# Antibody side chains at a helical site on a DUF1858 protein

A phenylalanine flanked by acidic residues marks this largely helical site on a DUF1858 domain-containing protein from Azeevirinae. The binder was an antibody Fv. All structures and binding effects described here came from computational prediction, and none was measured at the bench.

Target: MAEARIIHTTAEELRAKREELLREHPKLADVDPTEFCCSGCVAHDVAEVYGFEALDAWEALQEIEFLLGGS

Starting Fv: VH: QVQLQESGPGLVKPSETLSLTCTVSGGSMNIDYVYWGWIRQPPGKGLEWIGSISASGTAYYNPSLKSRVTISVDTSKNQFSLKMNSMTAADTAVYYCARIYRLIKPTRPPRISLTLRYWGQGTLVTVSS VL: QSALTQPPSVSGAPGQRVAISCTGSSAYINPRTSVHWYQQLPRTAPKLLIYGNDLRASGVPDRFSGSQSGTSASLVITGLQPEDEADYFCQSNDSRGRVVVFGTGTKVTVL

Backbone model:
Amino acid sequence: MAEARIIHTTAEELRAKREELLREHPKLADVDPTEFCCSGCVAHDVAEVYGFEALDAWEALQEIEFLLGGS
Amino acid sequence: QVQLQESGPGLVKPSETLSLTCTVSGGSMNIDYVYWGWIRQPPGKGLEWIGSISASGTAYYNPSLKSRVTISVDTSKNQFSLKMNSMTAADTAVYYCARIYRLIKPTRPPRISLTLRYWGQGTLVTVSS
Amino acid sequence: QSALTQPPSVSGAPGQRVAISCTGSSAYINPRTSVHWYQQLPRTAPKLLIYGNDLRASGVPDRFSGSQSGTSASLVITGLQPEDEADYFCQSNDSRGRVVVFGTGTKVTVL
């Protein structure tokens, strides 16, 4: 188990994964979740405008932002 | 990338309890617009939703089955489960687990949809003595 | 009784157009809900085909289209192909997003 290593290496890995996801789905950089009433509303907009693959990437991006901004 | 796999016994005796588990891989279970569902399909027949559960434990059930169904979730194991009491031959079916998206279009009034995007492969459960 | 009714079967020759109706009540097909469609090939799980009444899932050919009007929805397949032979289910929910309802299912046969 590498909890401490995960926290430090995970931040570098998380930023790299974020860059990869945004390279694959560049329009997601323009999505501002604070402009929506809820996460289900943002998710609907992403799925409707960009499709479900983009929604998968959006989920991963939200998890990354939480981990990088949390604690 | 998200994958779901049903596991459990393929044969259940009448009056006994069915217990199935769905293991989720390739994604988090704790997403607040996602529900985890069970659906069944008797051989040669249509699809019947059994119930759904959120990662926080909020559950909804098909009213016709609610009295004998319990769905539970264990996010630490990436699993959710189905228990169905008092099984009869009419309960013989393929049982599927699914990842359900609760999406909200912010119109006035809002438009809410439940979309079953990811399905398990299904497991046949036969009720026979 | 099923909440959403579909014809049991429809058929067409290759290249033809078939349409599948999904008739519900205002409880399940209304402006506060959306109809989705699933394709089920033999011995496989259903696959999302159309969502949000008329949006194609990834990889779904544009010969598939969906629509909704009143308390009914429709799936149309143009240019029918042999691989389109499958069962098709419509699906909706209640207006509060608590329960899922499926249509009765339609077998599409390619002649």
């Amino acid at each position: 188990m590498a909890e401490a290593r995960i926290i430090h290496t995970t931040a570098e890995e998380l930023r790299a994964k974020r860059e990869e996801l945004l390279r694959e789905h560049p329009k997601l950089a323009d999505v501002d979740p604070t402009e929506f009433c809820c996460s289900g509303c943002v998710a609907h907009d992403v799925a409707e405008v960009y499709g479900f693959e983009a929604l998968d990437a959006w989920e991963a991006l939200q998890e990354i932002e939480f981990l990088l901004g949390g604690s | 990338q998200v994958q779901l796999q049903e596991s459990g016994p393929g044969l259940v005796k009448p009056s006994e309890t069915l217990s199935l588990t769905c293991t989720v891989s390739g994604g988090s279970m704790n997403i607040d617009y996602v529900y985890w569902g069970w659906i069944r399909q008797p051989p040669g027949k249509g699809l019947e939703w059994i119930g759904s559960i959120s990662a926080s434990g909020t559950a909804y059930y098909n009213p016709s089955l609610k009295s004998r169904v319990t769905i539970s979730v264990d996010t630490s194991k990436n699993q959710f489960s189905l228990k169905m009491n008092s099984m009869t031959a009419a309960d013989t079916a393929v049982y599927y687990c699914a990842r359900i998206y609760r999406l909200i279009k912010p119109t006035r009034p809002p438009r809410i949809s439940l979309t079953l995007r990811y399905w398990g492969q299904g497991t046949l459960v036969t009720v026979s003595s | 009784q099923s909440a959403l009714t579909q014809p049991p079967s429809v058929s067409g020759a290759p290249g033809q157009r078939v349409a599948i109706s999904c008739t519900g009540s205002s409880a399940y097909i209304n402006p506060r809900t959306s109809v989705h469609w699933y394709q089920q090939l033999p011995r496989t799980a259903p696959k999302l085909l159309i969502y949000g009444n008329d949006l194609r899932a990834s990889g779904v050919p544009d010969r598939f289209s969906g629509s909704q009007s009143g308390t009914s929805a429709s799936l149309v397949i143009t240019g029918l192909q042999p691989e389109d032979e499958a069962d098709y289910f419509c699906q909706s929910n209640d207006s509060r997003g608590r329960v899922v309802v499926f249509g009765t299912g339609t077998k599409v046969t390619v002649l």

Antibody residues are marked VH or VL and numbered sequentially along each chain. Each mutant was built from, and compared with, the best design so far, called the baseline.

1. The first mutant combined VH Y101R and VH R117Y in CDR-H3. Y101 had touched target F52 and L55 and hydrogen-bonded to E59, while R117 had lain against target F52, bonded to its backbone and paired with D56. Predicted affinity was higher, and both changes entered the baseline. VH R101 kept target L55 and formed salt bridges with both D56 and E59, and VH Y117 rested on target F52. The exchange plausibly put a charge between two carboxylates and a ring beside a ring, although neither change could be credited alone. Contacts from VH K105 to target E48 and VH T115 to target F52 were lost.

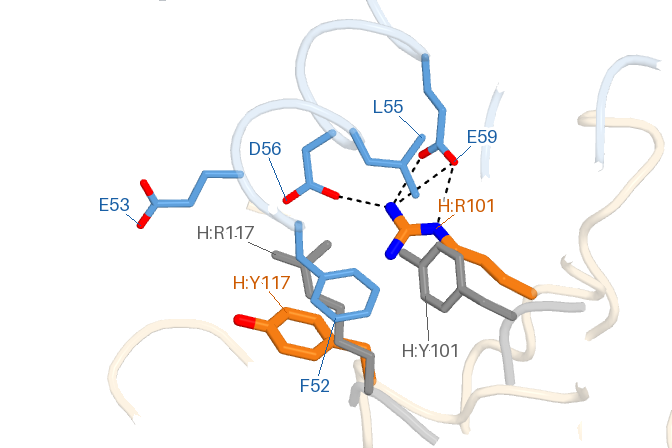
VH Y101R and R117Y near target F52, E53, L55, D56 and E59, with old side chains gray, new ones orange and target residues blue. Dashes in these pictures mark polar contacts in a single prediction; the text counts only contacts that most of the models share.

2. VH Y117F removed the hydroxyl from the tyrosine lying against target F52. This was predicted to be severely damaging. The mutant could not be placed reliably on the target. The hydroxyl seemed to matter, though the ring contact seen in this baseline did not explain why.

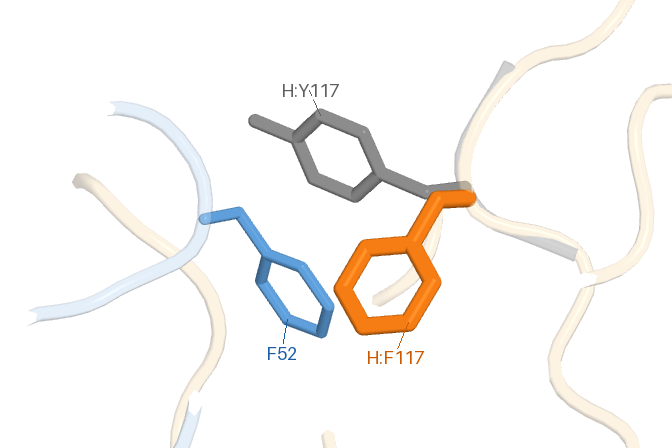
VH Y117F, laid onto the baseline's pose, beside target F52.

3. In CDR-L2, VL L55I replaced a leucine touching target E48 with its isomer. The change was predicted to be tolerated, without gain, and leucine stayed. Isoleucine made the same contact, suggesting that the exact branching mattered little.

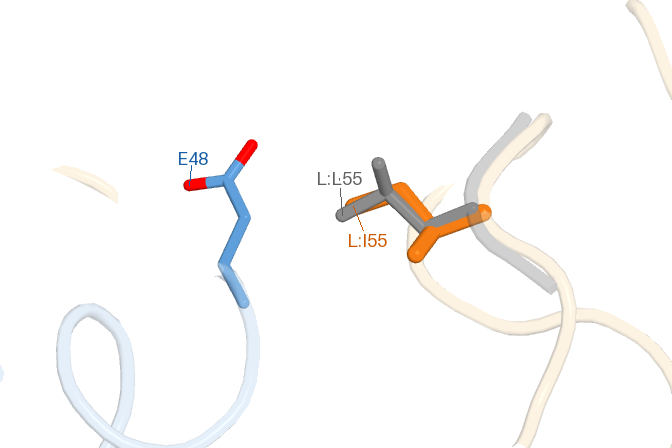
VL L55I beside target E48.

4. VH D32N neutralized a CDR-H1 aspartate that hydrogen-bonded to target S39. Predicted affinity was lower. Asparagine kept the bond, so the contacts gave no explanation, although a charged carboxylate may accept a serine's hydrogen bond more strongly than an amide does.

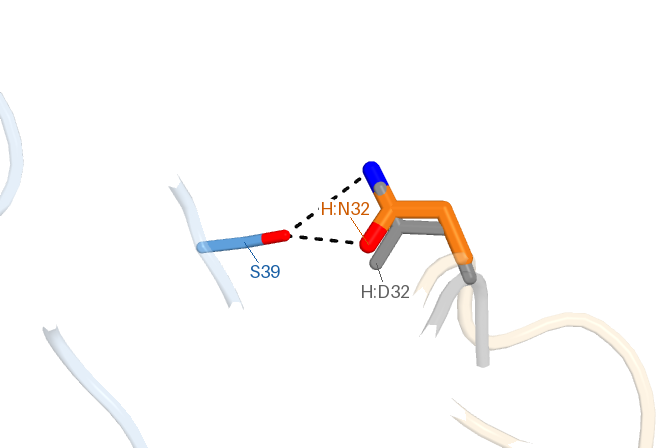
VH D32N beside target S39.

5. VH I104F enlarged a CDR-H3 residue that nestled against target C41 and shared a backbone-to-backbone hydrogen bond with G40. The mutant had much lower predicted affinity, and its position on the target was uncertain. A rigid ring may have been too bulky where the two main chains came so close.

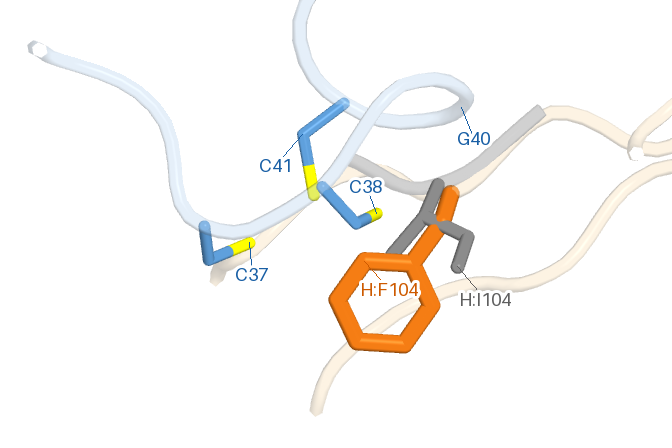
VH I104F near target C37, C38, G40 and C41.

6. VH Y118H altered a CDR-H3 tyrosine that both leaned on target D56 and hydrogen-bonded to it. The change was predicted to be advantageous and joined the baseline. Histidine kept the hydrogen bond without the packing, and VH T115 regained its contact with target F52. The smaller polar ring perhaps reached the carboxylate with less crowding.

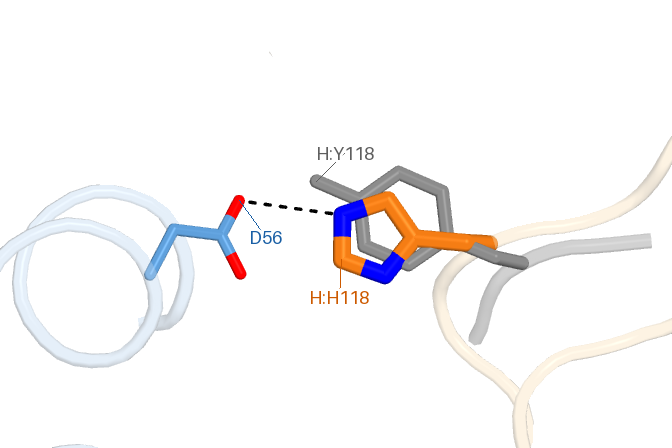
VH Y118H beside target D56.

7. The CDR-H3 arginine that formed a salt bridge with target E59 was replaced in VH R99V. Predicted affinity was lower. Valine made no lasting contact with the target, and the likely cost was the missing charge pair. A restored bridge from VH K105 to target E48 and added packing of VH H118 against target D56 evidently did not compensate.

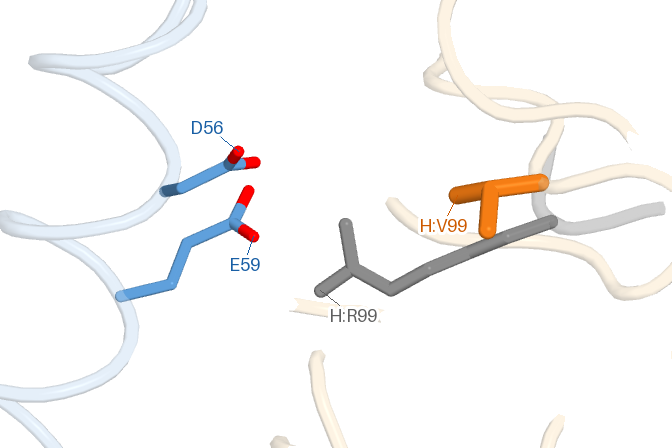
VH R99V near target D56 and E59.

8. VH Y33L changed a CDR-H1 tyrosine that spanned target S39, G40, A43 and E59 and hydrogen-bonded to the last of these. The substitution was predicted to be highly damaging, and no dependable binding arrangement emerged. Leucine probably could not cover these small residues as a flat ring did, and it had no hydroxyl to offer the glutamate.

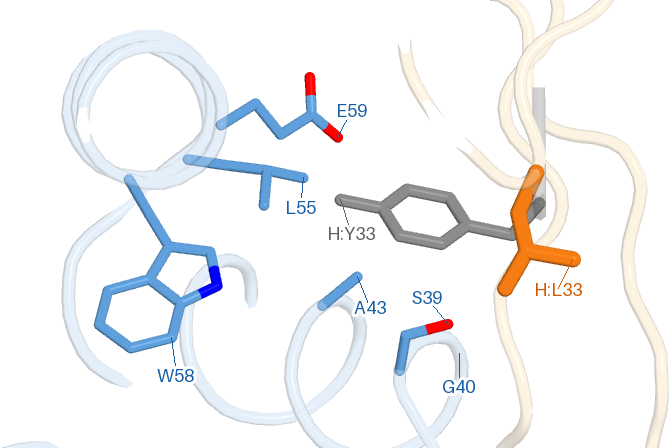
VH Y33L near target S39, G40, A43, L55, W58 and E59.

9. VH Y117M put a flexible side chain in place of the tyrosine, which in the current baseline touched target F52 and also hydrogen-bonded to E53. Predicted affinity fell steeply. Methionine still reached F52, but the E53 bond was gone, as were those from VH H118 to target D56 and VL Y51 to the target E48 backbone. The tyrosine may have been steadying several neighboring polar contacts.

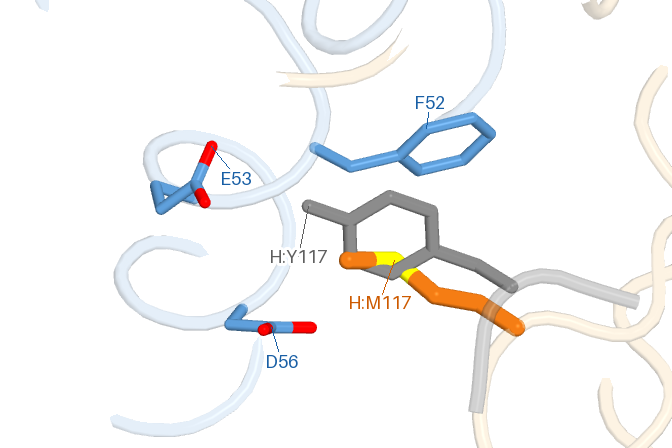
VH Y117M near target F52, E53 and D56.

10. Two CDR-H3 changes came together in VH R101K and VH T115M. The arginine had touched target L55 and bridged D56 and E59, and the threonine had touched target F52. The pair was predicted to be very damaging. With the modelled complex too uncertain to read, the loss could not be assigned to either the shorter cation or the longer hydrophobic chain.

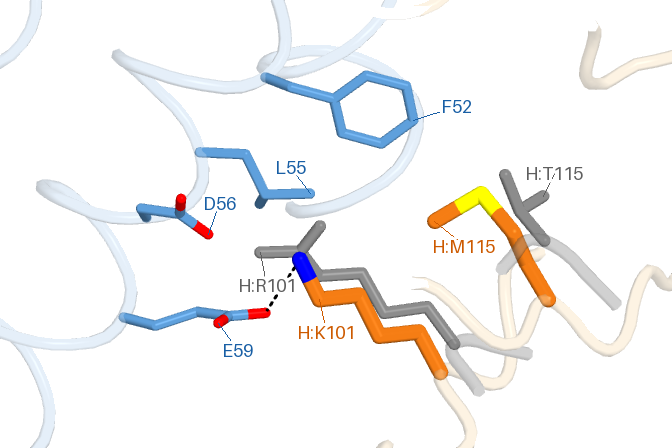
VH R101K and T115M near target F52, L55, D56 and E59.

11. VH R101K was next paired with VL L55Y, replacing the arginine at target L55, D56 and E59 and the leucine against target E48. Predicted affinity was far lower. Yet lysine kept all the arginine's partners, tyrosine added a hydrogen bond to target E48, and VH R99 gained a bridge to target D56, so the contacts did not account for the result. Lysine, which lacks arginine's broad guanidinium group, was a suspect common to both double mutants, but neither isolated it.

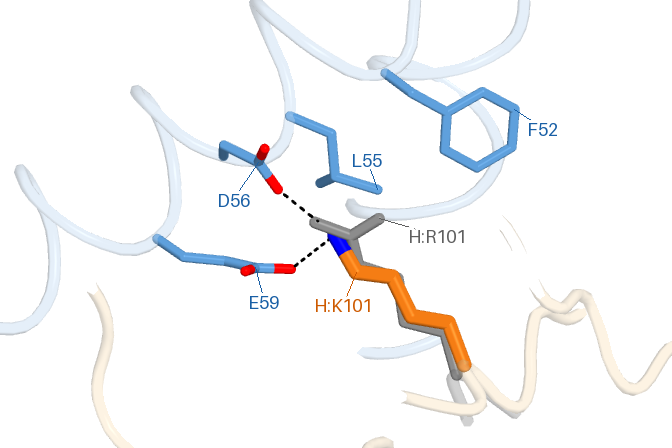
VH R101K near target F52, L55, D56 and E59.

12. VH Y117L substituted a branched hydrocarbon for the tyrosine that met target F52 and E53. Predicted affinity dropped sharply. Leucine preserved the F52 contact but lost the same three hydrogen bonds as methionine. Hydrophobic contact alone appeared insufficient at this position.

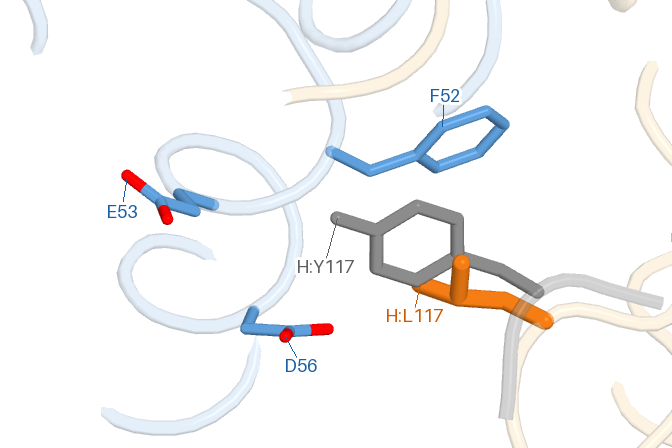
VH Y117L near target F52, E53 and D56.

13. VH R101A cut back the arginine that lay against target L55 and paired with D56 and E59. This was predicted to be strongly damaging. Alanine only grazed target F52, and although VH Y33 reached target L55 and VH Y117 bonded to target E59, the two salt bridges were gone. Made alone, this change pointed to a real need for the long, charged side chain.

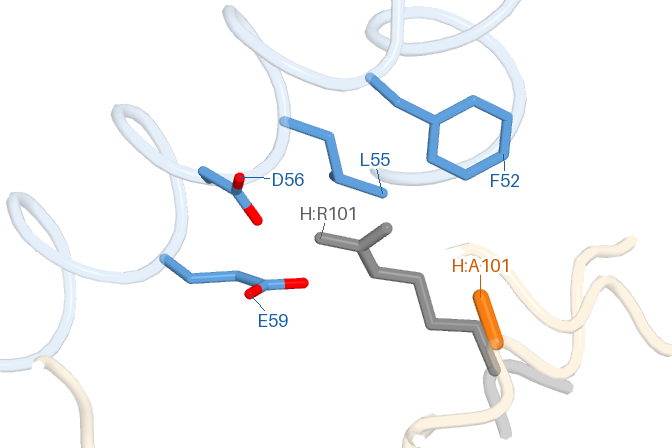
VH R101A near target F52, L55, D56 and E59.

14. VH Y117R restored the starting residue in place of the tyrosine contacting target F52 and E53. The mutant had lower predicted affinity. Arginine touched F52 and formed a salt bridge with target D56, but the E53 bond disappeared and VH H118 lost its own hold on D56. A polar tip may explain why arginine cost less than phenylalanine, methionine or leucine, while only tyrosine combined such a tip with an aromatic ring.

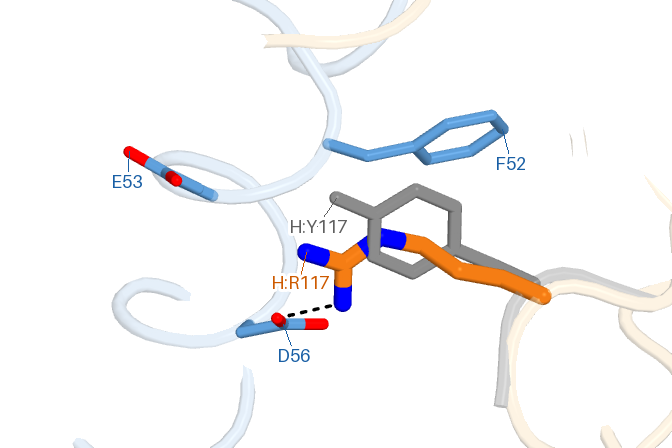
VH Y117R near target F52, E53 and D56.

15. VL Y51W enlarged a framework tyrosine that touched target F52 and hydrogen-bonded to the backbone of A47 and E48. Predicted affinity was higher, and tryptophan was carried forward. The indole gave up those bonds but lay across target H44, A47, E48 and F52, while VH T115 eased away from target F52. Broader coverage of the surface apparently outweighed the lost hydrogen bonds.

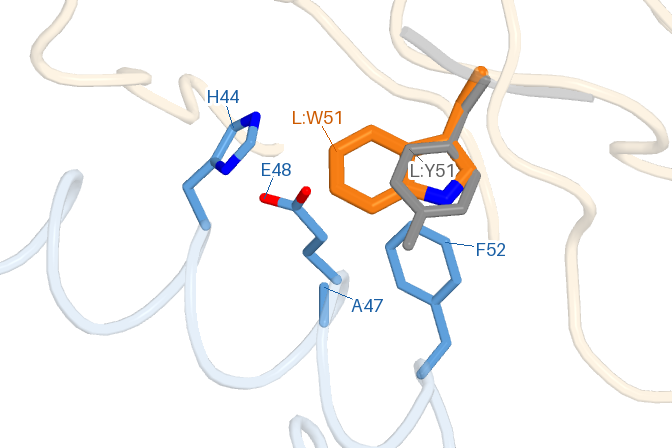
VL Y51W near target H44, A47, E48 and F52.

16. VH S28P replaced a CDR-H1 serine that only brushed target E63. Predicted affinity was essentially unchanged, and the baseline stood. Proline settled against E63, but this contact at the edge of the site seemed to add little.

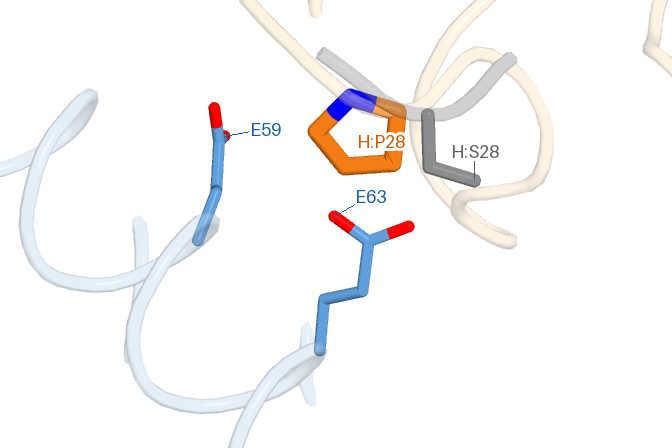
VH S28P near target E59 and E63.

17. VH S28P, at the serine skimming target E63, was combined with VH N30T, at a CDR-H1 asparagine with no consistent target partner. The pair was predicted to be tolerated but offered no advantage and was not kept. Proline again met E63, and threonine made only a glancing contact with target E3, consistent with both positions being peripheral.

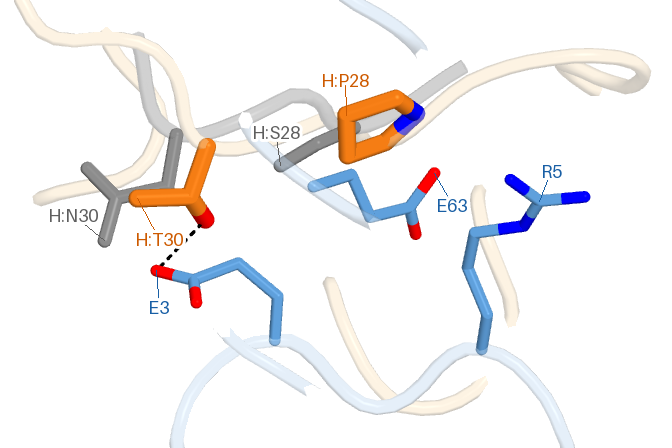
VH S28P and N30T near target E3, R5 and E63.

18. VH T115I made a CDR-H3 residue more hydrophobic where it now scarcely reached target F52. Predicted affinity stayed about level, so threonine remained. Isoleucine did make firmer contact with F52, but VH Y117, VL L48 and VL W51 already surrounded that ring, perhaps leaving little to gain.

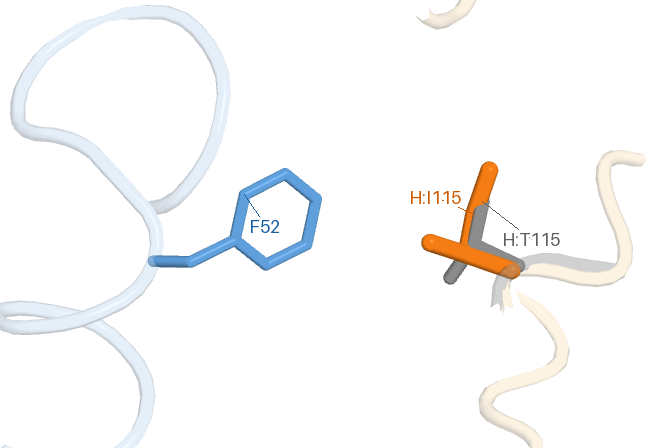
VH T115I beside target F52.

The best design was the mutant from step 15, carrying VH Y101R, R117Y and Y118H together with VL Y51W. Its predicted affinity was much higher than that of the starting Fv, and its interface was modelled with confidence.

Final Fv: VH: QVQLQESGPGLVKPSETLSLTCTVSGGSMNIDYVYWGWIRQPPGKGLEWIGSISASGTAYYNPSLKSRVTISVDTSKNQFSLKMNSMTAADTAVYYCARIRRLIKPTRPPRISLTLYHWGQGTLVTVSS VL: QSALTQPPSVSGAPGQRVAISCTGSSAYINPRTSVHWYQQLPRTAPKLLIWGNDLRASGVPDRFSGSQSGTSASLVITGLQPEDEADYFCQSNDSRGRVVVFGTGTKVTVL

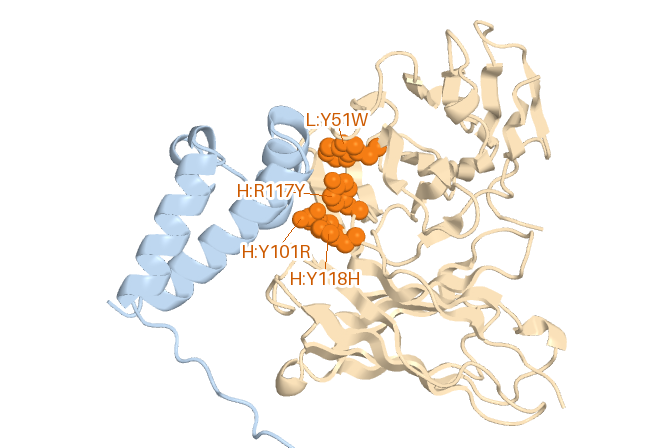
The final complex, with the target pale blue, the binder pale orange and side chains that differ from the start shown as orange spheres.

On this target, the predictions favored positive charge at the acidic pair D56 and E59, supplied by arginines at VH 99 and 101, with histidine at VH 118 hydrogen-bonding to D56. Around target F52 they favored aromatic side chains: tyrosine at VH 117, whose hydroxyl reached target E53, and tryptophan at VL 51, which extended over target H44, A47 and E48. The stretch from target S39 to A43 was best served by tyrosine at VH 33, aspartate at VH 32 and isoleucine at VH 104.

The predictions argued against removing either arginine, using a side chain without a polar tip at VH 117, replacing the VH 33 ring with leucine, neutralizing VH 32 or putting a bulky ring at VH 104. Lysine at VH 101 remained a doubtful substitute. Modest changes at VH 28, 30 and 115 and isoleucine at VL 55 were tolerated, but extra contact alone did not ensure higher predicted affinity.